Changing an antibody Fv against a Nocardia DUF732 protein

The target is a DUF732 domain-containing protein from Nocardia, possibly just one domain of it: MVSAPSATAVTVSRFISCVTTEAPGTTAHPENSGLGPASQTTCGEFRKLDIEGEKSLMDRILAENPGSKFDGSPNVALGTAKLVCLSKSEADKPVAVAIGMVTE

The starting binder is an antibody Fv: VH: DVQLVESGGGLVQPGGSLRLSCTVSGISISDYFMTWVRQAPGKGLEYIGYIYSSSNIGYADSVKGRFTISKDTSKNTVYLQMNSLRAEDTAVYYCARISPLKTGFDLWGQGTLVTVSS VL: DIQMTQSPSTLSASVGDRVTITCQSSQNISGGEFISWYQQKPGKAPKLLIYWASRLQSGVPSRFSGSGSGTEFTLTISSLQPDDFATYYCAGILSVSRITFGQGTKLEIK

A model of the two together, with the target as the first chain:
Amino acid sequence: MVSAPSATAVTVSRFISCVTTEAPGTTAHPENSGLGPASQTTCGEFRKLDIEGEKSLMDRILAENPGSKFDGSPNVALGTAKLVCLSKSEADKPVAVAIGMVTE
Amino acid sequence: DVQLVESGGGLVQPGGSLRLSCTVSGISISDYFMTWVRQAPGKGLEYIGYIYSSSNIGYADSVKGRFTISKDTSKNTVYLQMNSLRAEDTAVYYCARISPLKTGFDLWGQGTLVTVSS
Amino acid sequence: DIQMTQSPSTLSASVGDRVTITCQSSQNISGGEFISWYQQKPGKAPKLLIYWASRLQSGVPSRFSGSGSGTEFTLTISSLQPDDFATYYCAGILSVSRITFGQGTKLEIK
Repeated sequence: MVSAPSATAVTVSRFISCVTTEAPGTTAHPENSGLGPASQTTCGEFRKLDIEGEKSLMDRILAENPGSKFDGSPNVALGTAKLVCLSKSEADKPVAVAIGMVTE
Repeated sequence: DVQLVESGGGLVQPGGSLRLSCTVSGISISDYFMTWVRQAPGKGLEYIGYIYSSSNIGYADSVKGRFTISKDTSKNTVYLQMNSLRAEDTAVYYCARISPLKTGFDLWGQGTLVTVSS
Repeated sequence: DIQMTQSPSTLSASVGDRVTITCQSSQNISGGEFISWYQQKPGKAPKLLIYWASRLQSGVPSRFSGSGSGTEFTLTISSLQPDDFATYYCAGILSVSRITFGQGTKLEIK
């Protein structure tokens, strides 16, 4: 009969490491859940991006919305977004909605 | 060929109203920022406002509350409704497009003269 | 409030001269992406010359050039021609509700 003395076990809670896969300029917006992840990005968030972030985001938005009026015209979509998102009244709107790529 | 043609200018008394039209051919106005820019005689250019969509319209402070920009995409036409006109609204009124690629006014009409005088 | 201050207001020059017109914004327009230059002759609509501060519009002679960043931008005509006597405007897009033109520079023959 051998029983090792019961050591006080430190229960280590499992930590689930959440690795975000969000690219720059994509933030989840539950109120816009009918849109893909990139398409949920607001004008306010878009305005904070540098030129490379703006291009990357717009390419992803276009990929999420094939057949839109900007299909095949990524530079027109980007330039339109840069102009539309200068308006403070658009700050809370998804870029894709604000430029008329998708309806809300 | 792209053309922007303004019309509806003329003589109007202070306090009066006038509607200008900008009829566009060669491009669809629904794809672009369409704007109004005015120029008083012997003076510089003054931006008035824009329309992109029914929910995206804006105005310069000098005309807010008196002027309204609208469009009829079936006629490819932009309108400027001017109310409560004042002598200082006397100007040539241009419509112009902002290019999204150039972020500049790359297309202009030839203008229509509005004279506000008693 | 956002202003575009243009100088000089009048410039007298001779054919063949190099002329420079300056436009200064009251706020930083980094990169010049929203800066453009226009030529206007009496009785005519303005004509786009330069966009993005330094890019030449199609059909504009190469003697025109633009430069600058931040708050100061310039238009240069390297060798003035008779057709260049006109009024010149800069414009800045700082918000689509607040697009501002400079006061203009009248370029006159000396």

Heavy-chain residues carry the prefix H:, light-chain residues L:, and target residues none. Numbering runs sequentially along each chain, without an antibody scheme. All structures and effects here are computed predictions, and none has been checked at the bench.

The site centres on a target helix presenting N75, V76, G79, T80, K82, L83, V84 and L86, with I99 nearby in another helical stretch. CDR-H3 covers the first part, from N75 to T80, and reaches L83. H:F33 and L:V96 also meet L83, while H:Y52 spans T80, V84 and I99. CDR-L1 contributes a salt bridge from L:E33 to K82 and sets L:F34 against L86. This design is our first lead.

1. The change is H:L101N in CDR-H3, where the leucine rests against N75 and V76. H:L101N is expected to weaken binding greatly, so the starting design remains the lead. The asparagine only grazes those residues. It is close to leucine in size, but its amide needs hydrogen-bond partners and probably makes a poor cover for the methyl groups of V76.

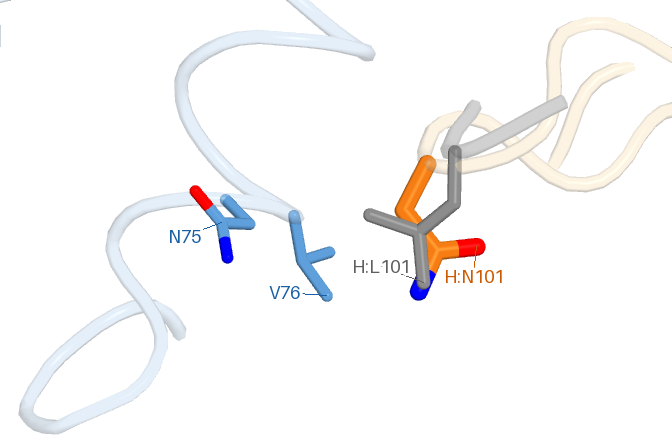
H:L101N beside N75 and V76, with the old side chain in gray, the new one in orange and target residues in blue. In every panel, a dashed line is a polar contact in that particular model; only those that persist from model to model count as bonds in the text.

2. Further along CDR-H3, H:T103S removes a methyl group from a threonine that lies against L83. With H:T103S applied, predicted binding is enhanced, and this becomes the current lead. The serine hardly reaches L83, so the direct contact does not explain the gain. Perhaps losing the branch lets the loop or its neighbours settle more comfortably.

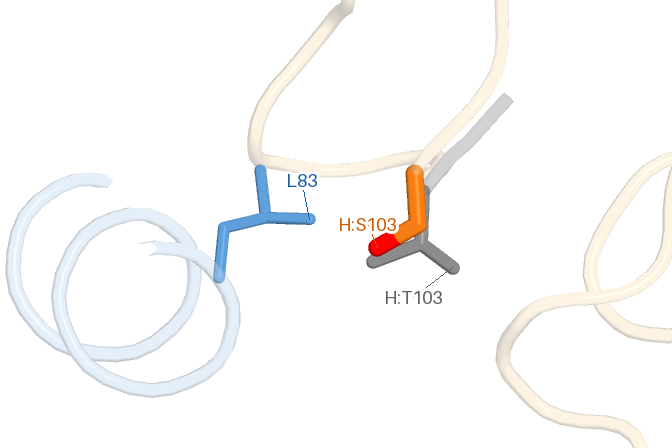
H:T103S next to L83.

3. This design pairs H:Y52R in CDR-H2 with L:E33D in CDR-L1. In the current lead, the tyrosine hydrogen-bonds to K69 and the I99 backbone and leans on T80 and I99, while the glutamate pairs with K82. As a result of these changes, a great deal of predicted affinity is lost, and both are dropped. The arginine keeps the I99 contacts but leaves T80 and puts a positive charge near K69. The shorter aspartate still bridges to K82. Charge repulsion or a strained bridge could be responsible, but this design cannot separate them.

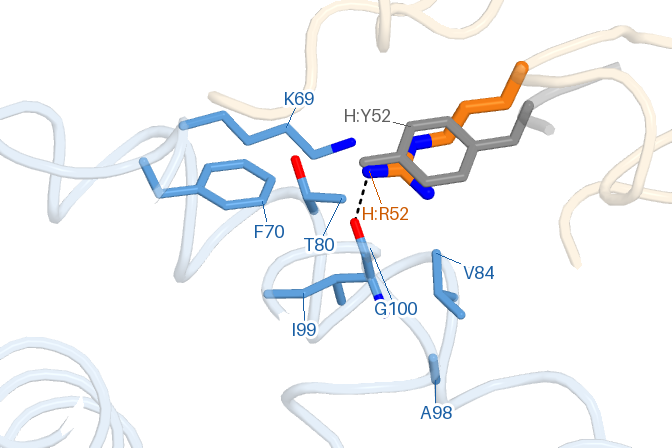
H:Y52R among K69, T80, V84 and I99.

4. Next come H:S103A and L:F34L. The serine only brushes L83, and the CDR-L1 phenylalanine covers both L83 and L86. The binder is modified at both positions, and its computed affinity falls steeply, leaving the lead unchanged. The alanine remains at the fringe of L83, the leucine retains only L86, and the L:E33 bridge to K82 disappears. The ring may both span the two target leucines and position CDR-L1, though the missing serine hydroxyl could also matter.

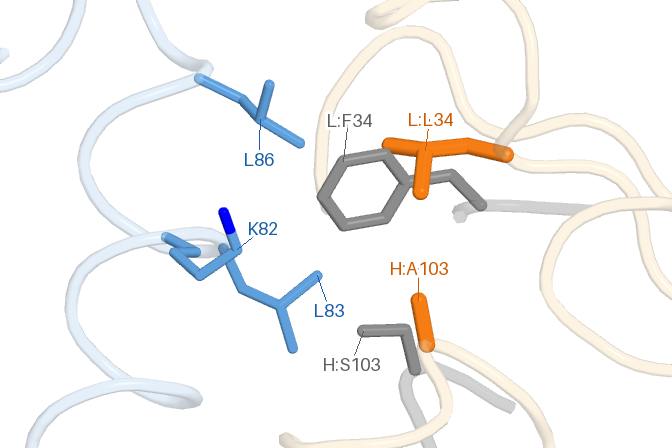
L:F34L and H:S103A near K82, L83 and L86.

5. In CDR-L3, L:V96L lengthens a valine that sits against L83. On this prediction, L:V96L would make binding stronger, and it joins H:T103S in the current lead. The leucine reaches V84 as well as L83, and H:F33 gains contact with T80. The extra carbon plausibly fills space over this nonpolar patch and helps the neighbouring ring seat itself.

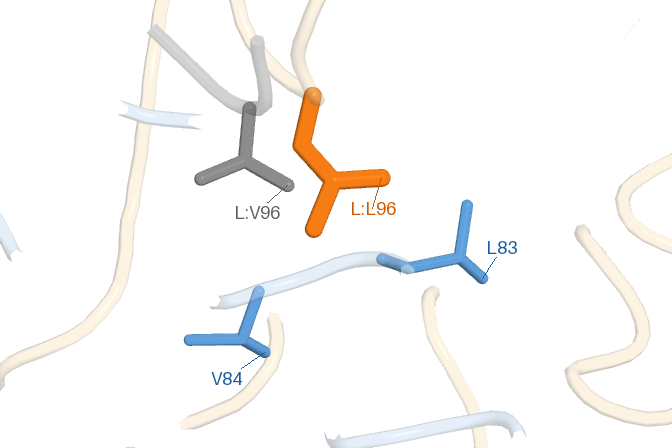
L:V96L with L83 and V84.

6. H:L101V shortens the CDR-H3 leucine that lies on N75 and V76. Honestly, the H:L101V mutant looks like a wash in the model, and the lead keeps its leucine. Valine holds on to both contacts. Set beside the asparagine result, this suggests that nonpolar character matters more here than exact length.

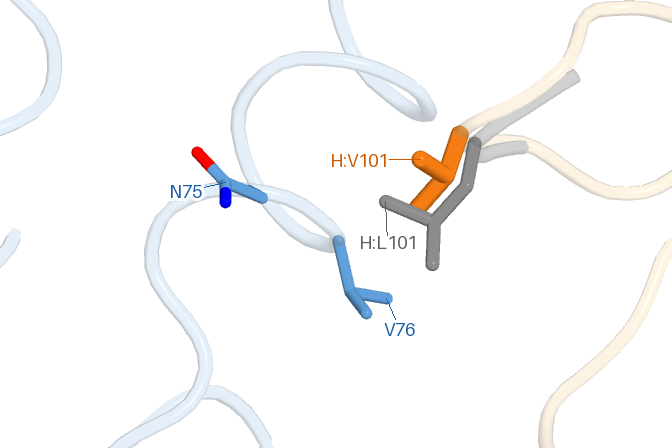
H:L101V beside N75 and V76.

7. This design combines H:F33L in CDR-H1 with H:L101W. The phenylalanine covers T80, L83 and V84, and the leucine covers N75 and V76. The pair is expected to weaken binding and is not kept. H:L33 reaches only L83, and H:W101 only N75. Leucine may be too small to replace the ring, and tryptophan too bulky to fit against V76. Both positions lose contact, so neither can take the blame alone.

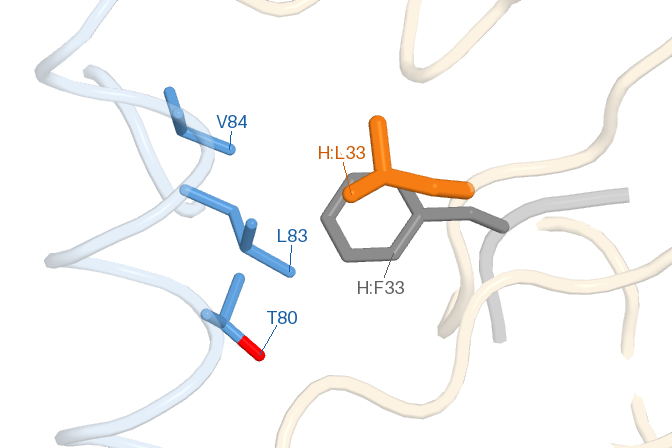
H:F33L facing T80, L83 and V84.

8. Here H:Y52R is made alone, replacing the tyrosine that engages K69, T80 and I99. With H:Y52R applied, modelled binding is roughly maintained, and the lead stays as it is. Arginine again sits near the like charge of K69 and gives up T80, but preserves the packing and backbone hydrogen bond at I99, which may be enough. That shifts suspicion in design 3 toward L:E33D or the combination, although the lead has since gained L:V96L.

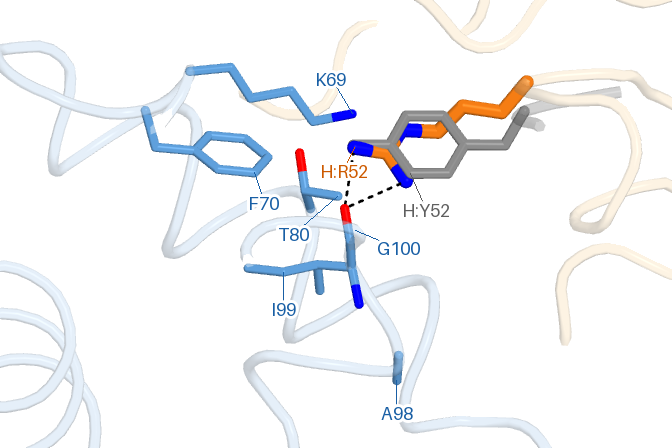
H:Y52R with K69, T80 and I99.

9. L:L96I swaps the CDR-L3 leucine that contacts L83 and V84 for its isomer. As a result of L:L96I, affinity is predicted to drop, so leucine stays. Isoleucine loses V84 and merely skims L83 and S87. Like the original valine, it branches right next to the backbone. Leucine branches one carbon further out, which probably puts its bulk where the target can meet it.

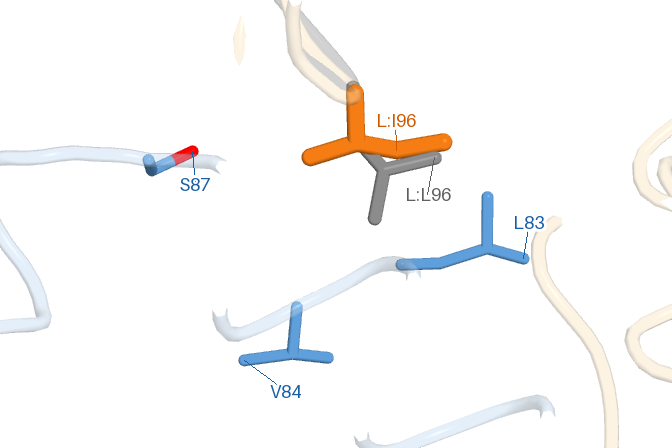
L:L96I near L83, V84 and S87.

10. The changes are H:Y32Q in CDR-H1 and L:S30E in CDR-L1, and neither original residue has a lasting contact with the target. The binder is modified through this pair, and its predicted affinity rises, so both enter the current lead. The new residues make no lasting contact either. However, H:D31 now lies against K69 and forms a salt bridge with it, and L:E33 adds packing to its bridge with K82. The effect looks indirect, perhaps through loop shape or a more negative surface near the lysines, and cannot be assigned to either change.

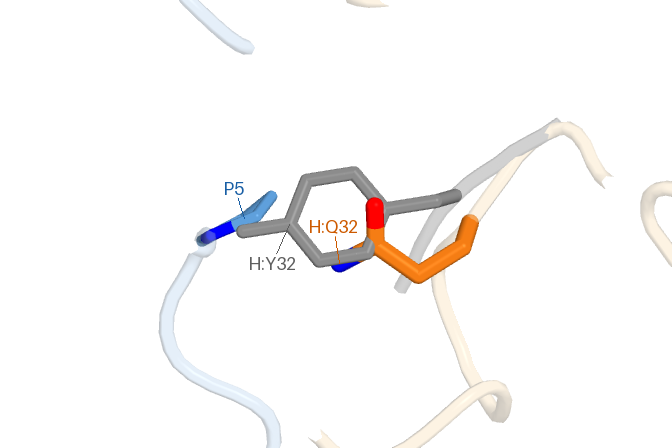
H:Y32Q with target residue P5, the old binder laid onto the new pose.

11. H:Y52R is now combined with L:L94F in CDR-L3. The tyrosine contacts K69, T80 and I99, and the leucine just brushes L86. On this prediction, the pair would make binding little different, and neither is adopted. The arginine, close to K69, keeps the hydrogen bond to the I99 backbone but not the packing, and the phenylalanine stays marginal to L86. H:N56 gains a hydrogen bond to the A98 backbone while L:E33 loses its packing on K82, so small gains and losses may cancel.

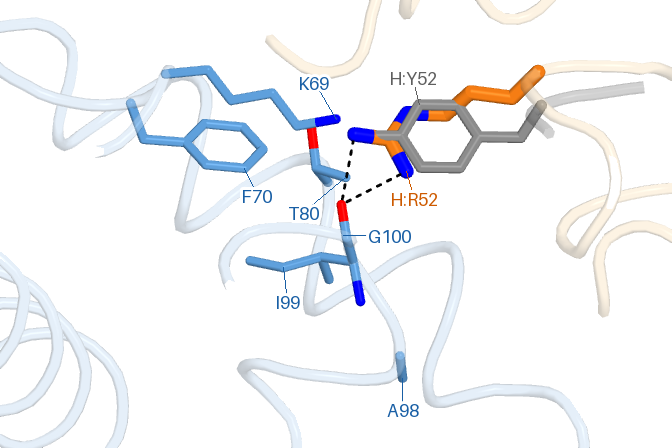
H:Y52R near K69, A98 and I99.

12. H:Y52R is made by itself on the current lead, again removing the tyrosine that meets K69, T80 and I99. The mutant looks like a wash in the prediction, and tyrosine is retained. Arginine approaches K69, the tyrosine's packing is gone, and L:E33 no longer packs against K82. The hydrogen bond to the I99 backbone survives in every arginine variant so far, which suggests it may be the main job of this position.

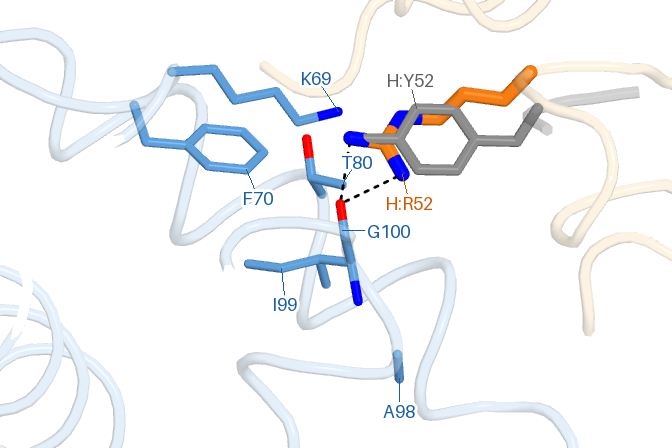
H:Y52R alongside K69, T80 and I99.

13. This design joins H:P100K in CDR-H3 to L:S58T in CDR-L2. The proline lies against G79 and T80, and the serine has no persistent target contact. The pair is expected to weaken binding severely and is discarded. The threonine stays clear of the target, while the lysine leaves G79 to lie on V76 and T80. H:Y52 picks up V84, but L:L96 loses it, and L:I93 loses its contact with L83. The proline is the likelier cause, though it is not tested alone. Glycine leaves a shallow spot on a helix that suits a compact ring, and proline also stiffens the loop.

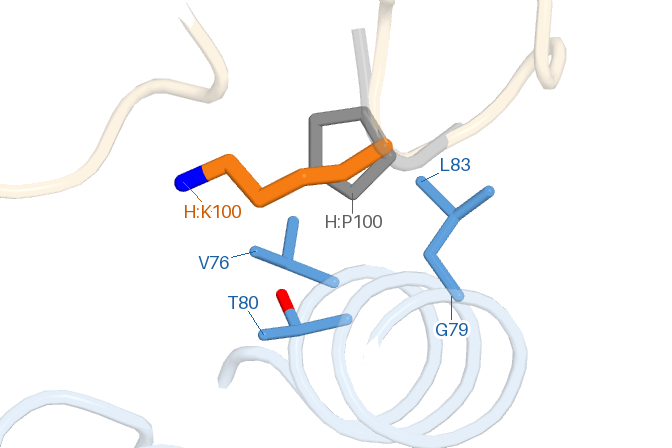
H:P100K against V76, G79, T80 and L83.

14. H:Y52R is paired with H:S99N in CDR-H3. The tyrosine has its usual K69, T80 and I99 contacts, and the serine lightly touches L83. With both applied, predicted binding is about maintained, and the lead is unchanged. The arginine keeps its backbone hydrogen bond to I99 despite the nearby K69, L:E33 again loses its K82 packing, and the asparagine makes no stable target contact. This resembles design 12, so the serine's touch probably contributes little.

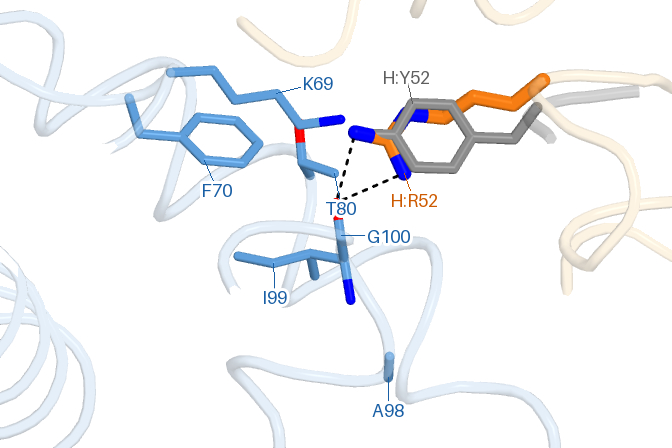
H:Y52R in the neighbourhood of K69, T80 and I99.

15. L:L94F is made alone, on the CDR-L3 leucine at the edge of L86. As a result of L:L94F, computed affinity is neither clearly gained nor lost, and the change is not carried forward. The ring touches L86 as faintly as the leucine does. Extra nonpolar bulk presumably earns nothing when it stays on the rim of the site.

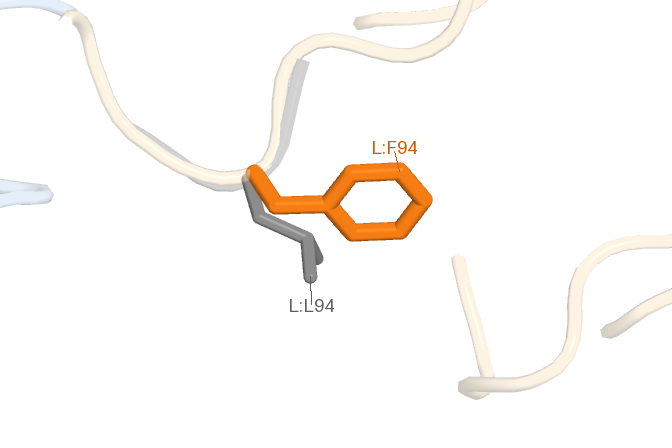
L:L94F, with no target residue close enough to be drawn.

16. L:G31S adds a side chain to a CDR-L1 glycine that has no lasting target contact. The binder is modified through L:G31S, and its predicted affinity holds about steady, so the lead stands. The serine also stays off the target. L:E33 loses its packing against K82, apparently at little cost.

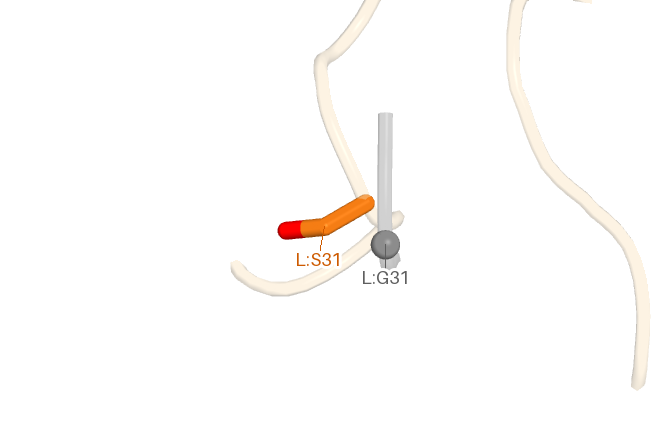
L:G31S, with no target residue near enough to appear.

The best design overall is design 10, carrying H:Y32Q, H:T103S, L:S30E and L:V96L. It is predicted to bind far better than the start, with a confidently modelled interface. Its sequence is: VH: DVQLVESGGGLVQPGGSLRLSCTVSGISISDQFMTWVRQAPGKGLEYIGYIYSSSNIGYADSVKGRFTISKDTSKNTVYLQMNSLRAEDTAVYYCARISPLKSGFDLWGQGTLVTVSS VL: DIQMTQSPSTLSASVGDRVTITCQSSQNIEGGEFISWYQQKPGKAPKLLIYWASRLQSGVPSRFSGSGSGTEFTLTISSLQPDDFATYYCAGILSLSRITFGQGTKLEIK

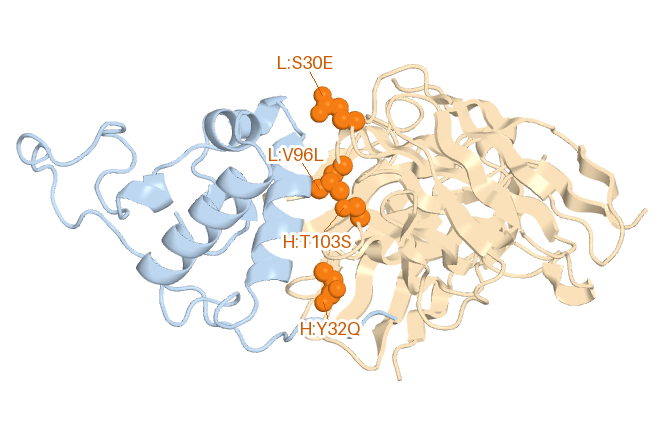
The whole final complex, with the target in pale blue, the binder in pale orange and the side chains that differ from the start as orange spheres.

What this target wants, on these predictions, is close nonpolar cover along its helix. Around L83 and V84 they favor leucine at L:96 over valine or isoleucine, with L:I93 alongside and L:S95 against L86. Over N75 and V76 they favor leucine or valine at H:101 and strongly disfavor asparagine. At H:103, serine is preferred to threonine. The rings at H:F33 and L:F34 and the proline at H:100 look worth keeping, although each is replaced only together with another change.

At the edges, the favored design sets acids against the target's lysines, H:D31 with K69 and L:E33 with K82, and carries H:Q32 and L:E30 as a pair. H:52 hydrogen-bonds to the I99 backbone as either tyrosine or arginine, with no predicted gain from switching. The models counsel caution about shortening L:E33, putting tryptophan at H:101 or lysine at H:100, and they show no reward for the added bulk at L:94 or L:31.